How can a nanobody grip a surface made largely of small helical residues, such as alanine, serine and valine, mixed with loops and charged side chains? That is the problem posed by this site on an HMA domain-containing protein from Cyanobacteriota. All structures and outcomes here are computed predictions, so real binding may differ.

Target sequence: MSLQLKVPKLACAACVNTVTKAIRSVDTTAKVEADPKTKIVRIDTQREEAEIKAAIASVGYPAA

Starting binder: DVQLVESGGGLVQPGGSLRLSCAASGFTLGERVNGWFRQAPGKEREFIGATISNGDKAWYAYSEKGRFTISRDNSKNTLYLQMNSLRPEDTAVYYCAALRAANGSRGSGFYWGQGTLVTVSS

The two are predicted to dock like this:
């Protein structure tokens, strides 16, 4: 399943790394591409969108 | 064995309030991400909000309008959802969940409770 989420606080490489680690705590096999310029995070995952949103929010980067 | 049990659901009139409880056993809530989700009939499950091991902070879905508050009582190993100003569109099965991944664990999603039904109807 391919997800695309807007993450308004995504601003830098450290933010990308934090968000990516959070997503992989839910799904270690997830493919994550995050762009701090557009604030778009694309995720290929077997987990529900709600689970991914929860993980990102829990580290301070809630998706819109 | 890990178990999450939600309670406190029921029928409530629009504008009303309801507090849901989620009792955890087999693990400590403060050691992992845990939170609340809901699923209305015919819709995908929706994230409401979550709290983390630090205990003092909850993070809410961007769409959350400030009517819901998450809290945790670590002495009772219980997570709460306070819902105020309820509307018919809040009608759903409400689930609590805890992230299965802990220190050094492989990611495998969340542990889920069975759900508690909240019906908001005039």
């Amino acid at each position: 399943m391919s997800l695309q989420l807007k993450v308004p606080k995504l601003a830098c490489a450290a933010c990308v790394n934090t968000v990516t680690k959070a997503i992989r705590s839910v799904d270690t096999t997830a493919k994550v591409e995050a762009d701090p310029k557009t604030k778009i995070v694309r995720i290929d995952t077997q987990r529900e969108e709600a689970e991914i949103k929860a993980a990102i929010a829990s580290v301070g980067y809630p998706a819109a | 064995d890990v178990q999450l049990v939600e309670s406190g659901g029921g029928l409530v009139q629009p504008g009303g309030s309801l507090r849901l409880s989620c009792a955890a056993s087999g693990f400590t809530l403060g050691e992992r991400v845990n939170g609340w989700f809901r699923q209305a009939p015919g819709k995908e499950r929706e994230f409401i909000g979550a709290t983390i091991s630090n205990g003092d902070k909850a993070w809410y879905a961007y769409s959350e309008k400030g009517r819901f508050t998450i809290s945790r009582d670590n002495s009772k190993n219980t997570l709460y959802l306070q819902m105020n100003s309820l509307r018919p569109e809040d009608t759903a099965v409400y689930y609590c969940a805890a992230l299965r991944a802990a220190n050094g664990s492989r990611g495998s999603g969340f542990y889920w409770g069975q759900g508690t039904l909240v019906t908001v109807s005039s």

Numbering runs sequentially along each chain, without an antibody scheme. Residues belong to the binder unless marked as the target's, and the parent sequence is the best design so far.

## Variant 1: V33A

V33, in CDR1, rests against target S58. Does V33A leave predicted binding better or worse? Neither: it looks about equal, so the parent sequence stays. Alanine hardly reaches target S58, but binder A50 now meets that serine, perhaps compensating.

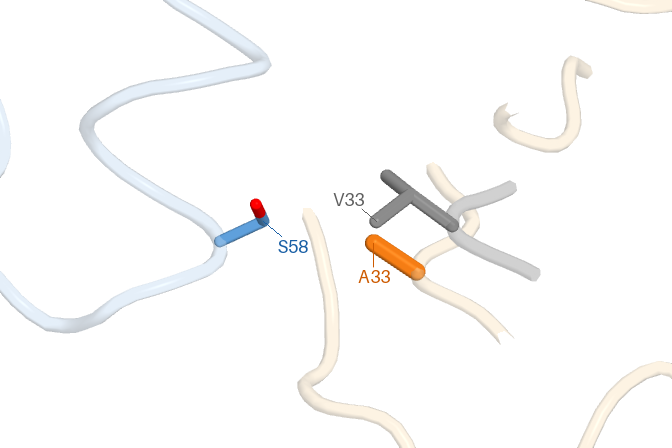
V33A beside target S58, with the old side chain gray, the new one orange and target residues blue. Throughout, dashed lines are the polar contacts of just the one model drawn; the text follows the consensus of the predictions, so the two can differ.

## Variant 2: I52R

I52, in CDR2, also leans on target S58. After I52R, how well is the binder expected to bind? Better than before, and the mutation is kept. Arginine preserves the contact and adds a hydrogen bond to that serine's backbone, which may explain the gain.

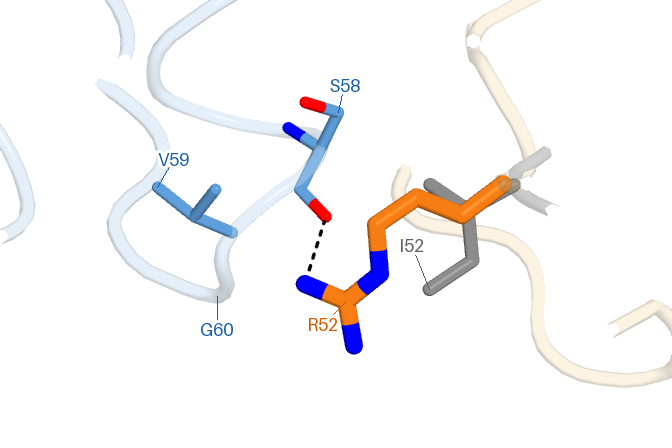
I52R beside target S58, V59 and G60.

## Variant 3: K57P/S108G

K57, in CDR2, has no lasting target contact, while S108, in CDR3, hydrogen-bonds to target R47. Is K57P/S108G a better, worse or equivalent binder? A worse one, by prediction. G108 makes backbone hydrogen bonds to target V26 and R47, and P57 finds no partner, so the contacts do not explain the decline.

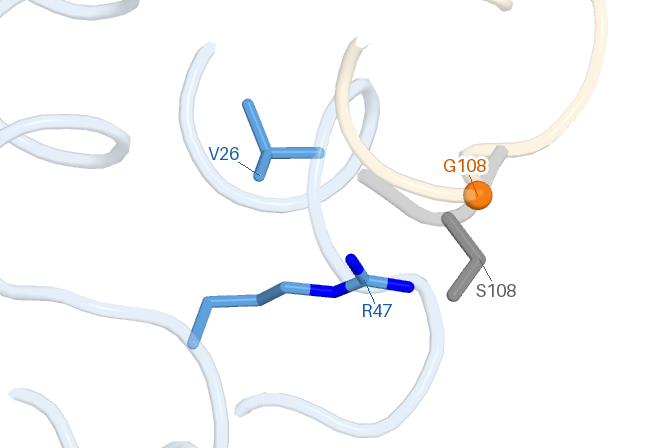
S108G beside target V26 and R47.

## Variant 4: G109K

G109, in CDR3, shares a backbone-to-backbone hydrogen bond with target V26. Can you tell whether binding gets worse or better with G109K? Far worse, the model predicts. The bond disappears, lysine only grazes target R47, and L99 leaves target S25. This close approach probably depends on glycine's small size or backbone freedom.

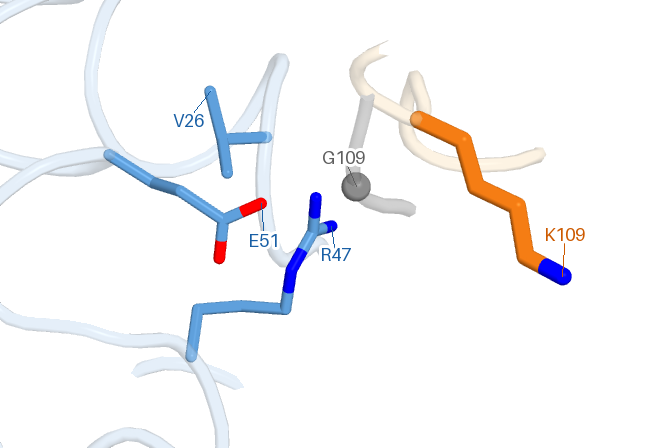
G109K beside target V26, R47 and E51.

## Variant 5: V33A

V33 still touches target S58, now with R52 present. How does V33A compare with this parent sequence in predicted affinity? It matches closely and is not kept. Alanine again draws back from the serine, and R52 loses its hydrogen bond. New contacts, including W59 against target P62, may offset that.

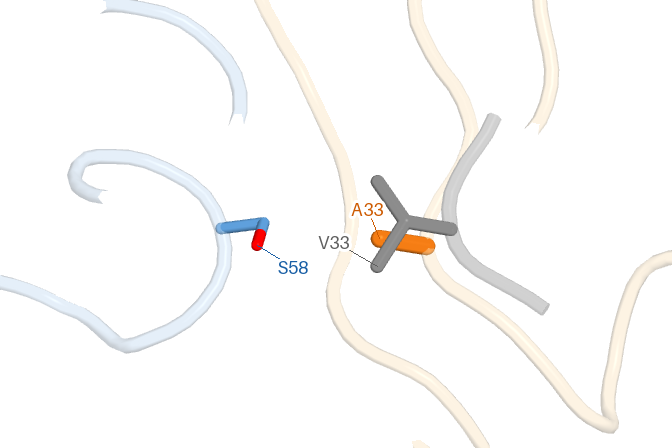
V33A beside target S58.

## Variant 6: V33A/S53A

Here V33, against target S58, changes together with S53, a CDR2 residue with no stable target contact. Does V33A/S53A leave modelled binding better or worse? Better, and both mutations carry forward.

Binder A50 meets target S58 as A33 and R52 withdraw, W59 reaches target P62, and G107 bonds to the backbone of target S25. Since V33A alone is about neutral, S53A seems to matter, by itself or in combination. A53 has no steady partner, so its effect is presumably indirect.

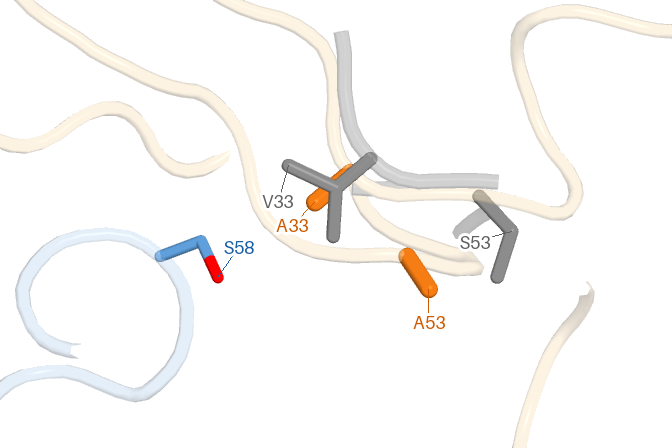
V33A/S53A with target S58.

## Variant 7: R106T/G109N

In CDR3, R106 skims target R24, S25 and T28, while G109 holds the backbone of target V26. After R106T/G109N, how well should the binder bind? Far less well, by prediction. N109 still hydrogen-bonds to target V26, but T106 has no settled contact, and both L99 and G107 lose target S25. The loop may be shifting to fit asparagine, though either mutation could contribute.

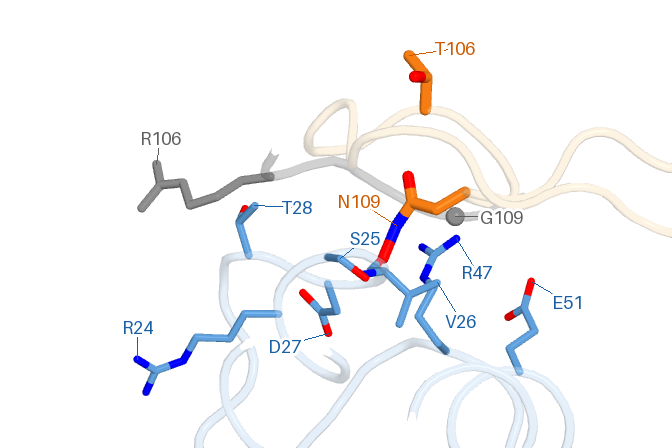
R106T/G109N with target R24 through T28, R47 and E51.

## Variant 8: S108G/G109F

S108 bonds to target R47, and G109 to target V26. Is S108G/G109F better, worse or equivalent? It is predicted to be worse. Phenylalanine only brushes target R47, and L99 and G107 again lose target S25. G108 takes over the backbone bond to target V26, which may cushion the loss of its neighboring glycine.

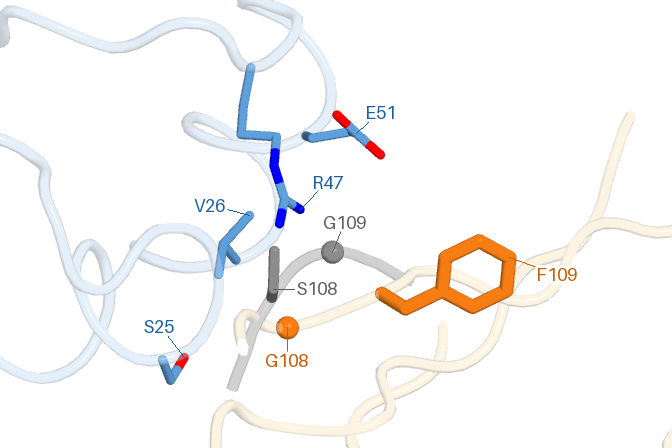
S108G/G109F with target S25, V26, R47 and E51.

## Variant 9: W59L/S108T

W59, in CDR2, spreads across target A57, S58, G60 and P62, while S108 bonds to target R47. Would you expect binding to get worse or better with W59L/S108T? Much worse, according to the model. Leucine covers only target A57 and S58, and threonine trades the hydrogen bond for contact with target T28. Losing the broad ring, the bond or both could be responsible.

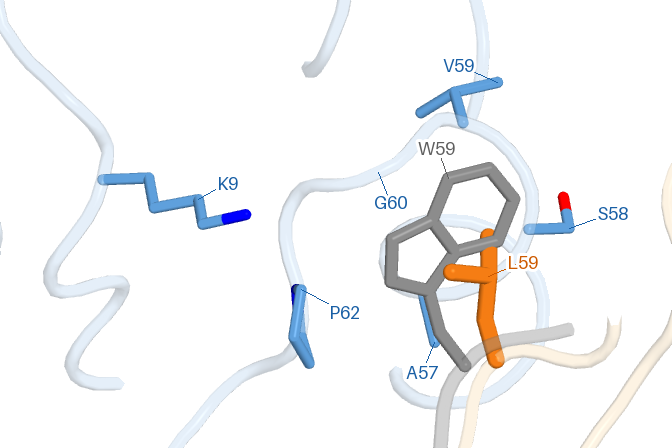
W59L with target K9, A57 through G60, and P62.

## Variant 10: G109L/F110H

Beside G109 and its backbone bond, F110 lies against target V26 and E51. How does G109L/F110H compare with the parent sequence in computed affinity? It falls far short. No reliable bound arrangement emerges, so new contacts cannot be read. Leucine may crowd the loop, and the more polar histidine may suit the target valine less well.

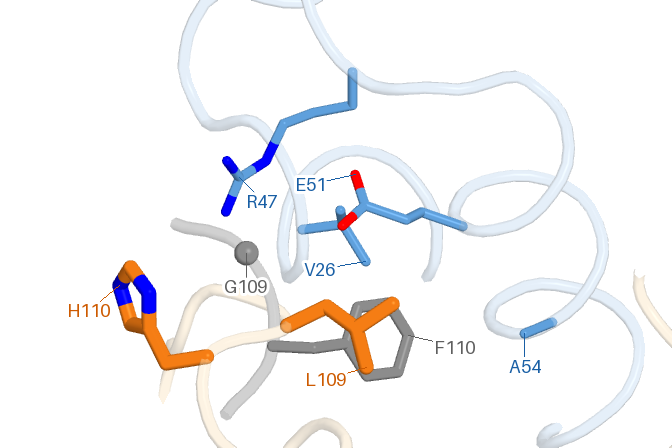
G109L/F110H with target V26, R47, E51 and A54.

## Variant 11: T51R/F110L

T51, in CDR2, scarcely reaches target S58, whereas F110 sits on target V26 and E51. Does T51R/F110L leave predicted binding better or worse? Far worse, and the model cannot place the binder with confidence. The missing aromatic ring or the added bulky charge could be the cause, but this pair cannot separate them.

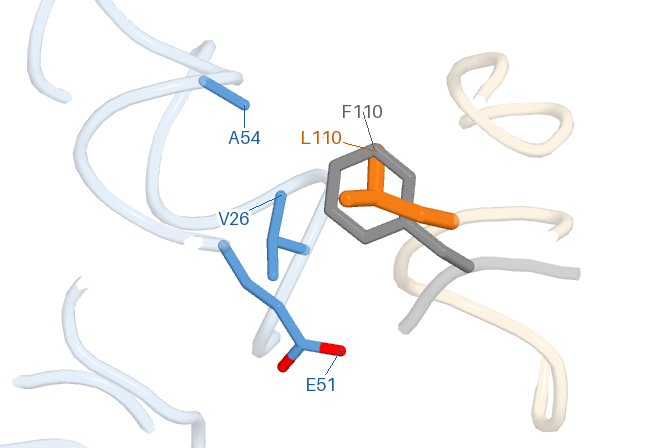
F110L beside target V26, E51 and A54.

## Variant 12: G109L

Now G109, the backbone partner of target V26, changes alone. After G109L, how well is the binder expected to bind? Far less well, with no dependable placement on the target. Leucine here is enough to do the damage even with F110 intact, probably because the loop has little room for a side chain.

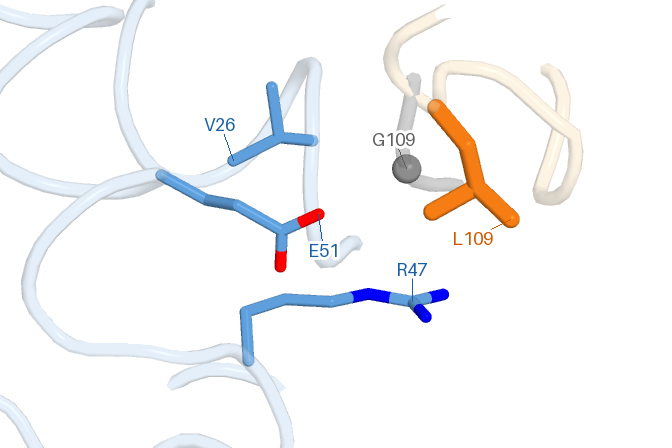
G109L beside target V26, R47 and E51.

## Variant 13: E31D/R106N

E31, in CDR1, makes no persistent contact, and R106 only brushes target R24, S25 and T28. Is E31D/R106N better, worse or equivalent? Better, the model predicts, and it becomes the parent sequence.

N106 nestles against target T28 and hydrogen-bonds to it, while D31 remains unengaged. Binder E44 also no longer sits near the like charge of target E49. A short amide plausibly fits here better than a long arginine, although neither mutation is tested alone.

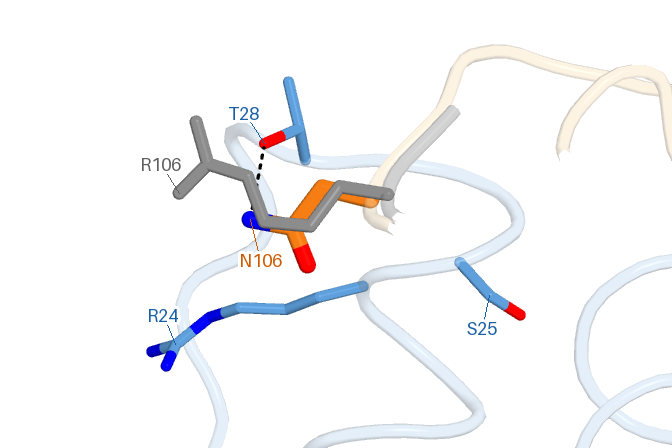
R106N beside target R24, S25 and T28.

## Variant 14: G107S/S108G

G107 now makes backbone-to-backbone bonds with target R24, S25 and T28, and S108 bonds to target R47. Can you tell which way binding goes with G107S/S108G? It is predicted to get much worse. S107 merely grazes target S25, G108 holds target R47 through its backbone, and L99 loses target S25 and V26. The lost bonds at position 107 are a likely cause, though S108G may share the blame.

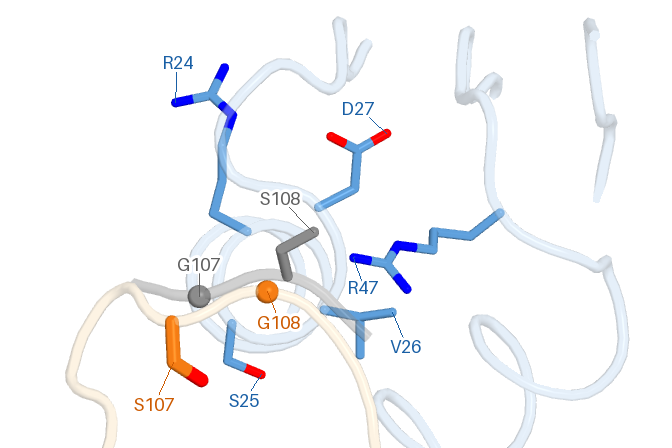
G107S/S108G with target R24 through D27 and R47.

## Variant 15: G107P

This time G107, bonded to target R24, S25 and T28, changes alone. How does G107P compare with the parent sequence in predicted affinity? It falls short. P107 keeps only a faint contact with target S25, and N106 loses its bond to target T28, although G109 gains one to target S25. Proline has a rigid ring and no backbone NH, so it probably cannot reproduce glycine's bonding.

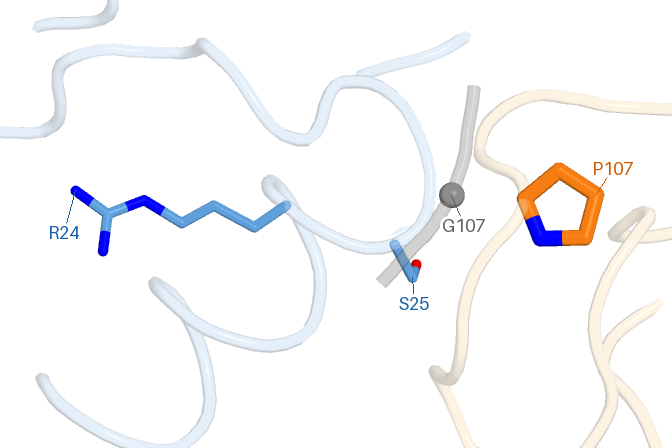
G107P beside target R24 and S25.

## Variant 16: T51Y/G109I

T51 lightly touches target S58, and G109 bonds to target V26. Does T51Y/G109I leave modelled binding better or worse? Far worse, with no trustworthy bound structure. Crowding by isoleucine would fit the other results at position 109, but the tyrosine may also contribute.

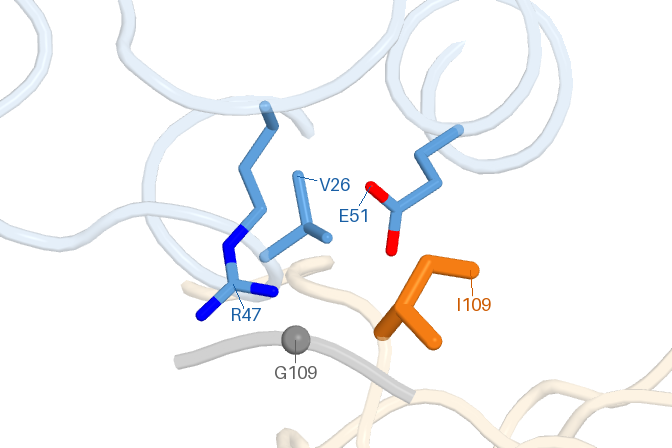
G109I, laid onto the parent sequence's pose, with target V26, R47 and E51.

## What this target wants

The best design carries E31D/V33A/I52R/S53A/R106N. It is predicted to bind far better than the start, with a confidently modelled interface.

Final sequence: DVQLVESGGGLVQPGGSLRLSCAASGFTLGDRANGWFRQAPGKEREFIGATRANGDKAWYAYSEKGRFTISRDNSKNTLYLQMNSLRPEDTAVYYCAALRAANGSNGSGFYWGQGTLVTVSS

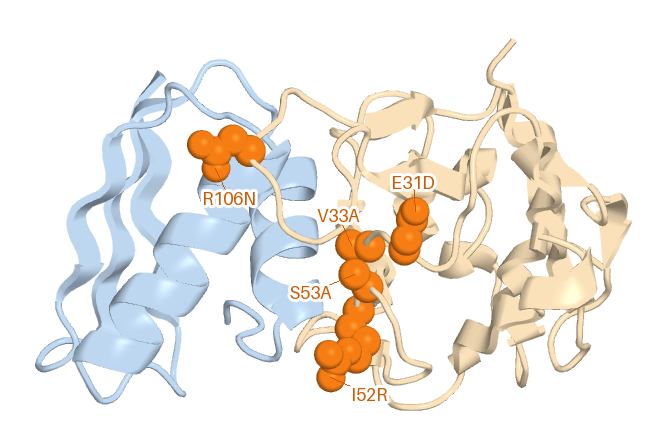
The whole final complex, with the target pale blue, the binder pale orange and side chains that differ from the start as orange spheres.

The predictions favor a CDR3 that lies backbone to backbone with the target stretch from R24 to T28, using glycines at 107 and 109. Short polar side chains appear to suit the neighboring positions, with N106 bonding to target T28 and S108 to target R47. Hydrophobic L99 and F110 both cover target V26.

Elsewhere, the favored design lays aromatic rings over small residues, as W59 does across target A57, S58 and G60. Framework residues contribute too, though none is varied. F37 and F47 cover target A50 and A54, Y62 meets target P8 and P62 through A64, W112 rests on target E51, and R45 forms a salt bridge with target E48.

Above all, the predictions argue against replacing G107 or G109. They also disfavor smaller side chains at 59 and 110, bulky ones at 51 and replacements for S108, although that evidence comes only from paired mutations.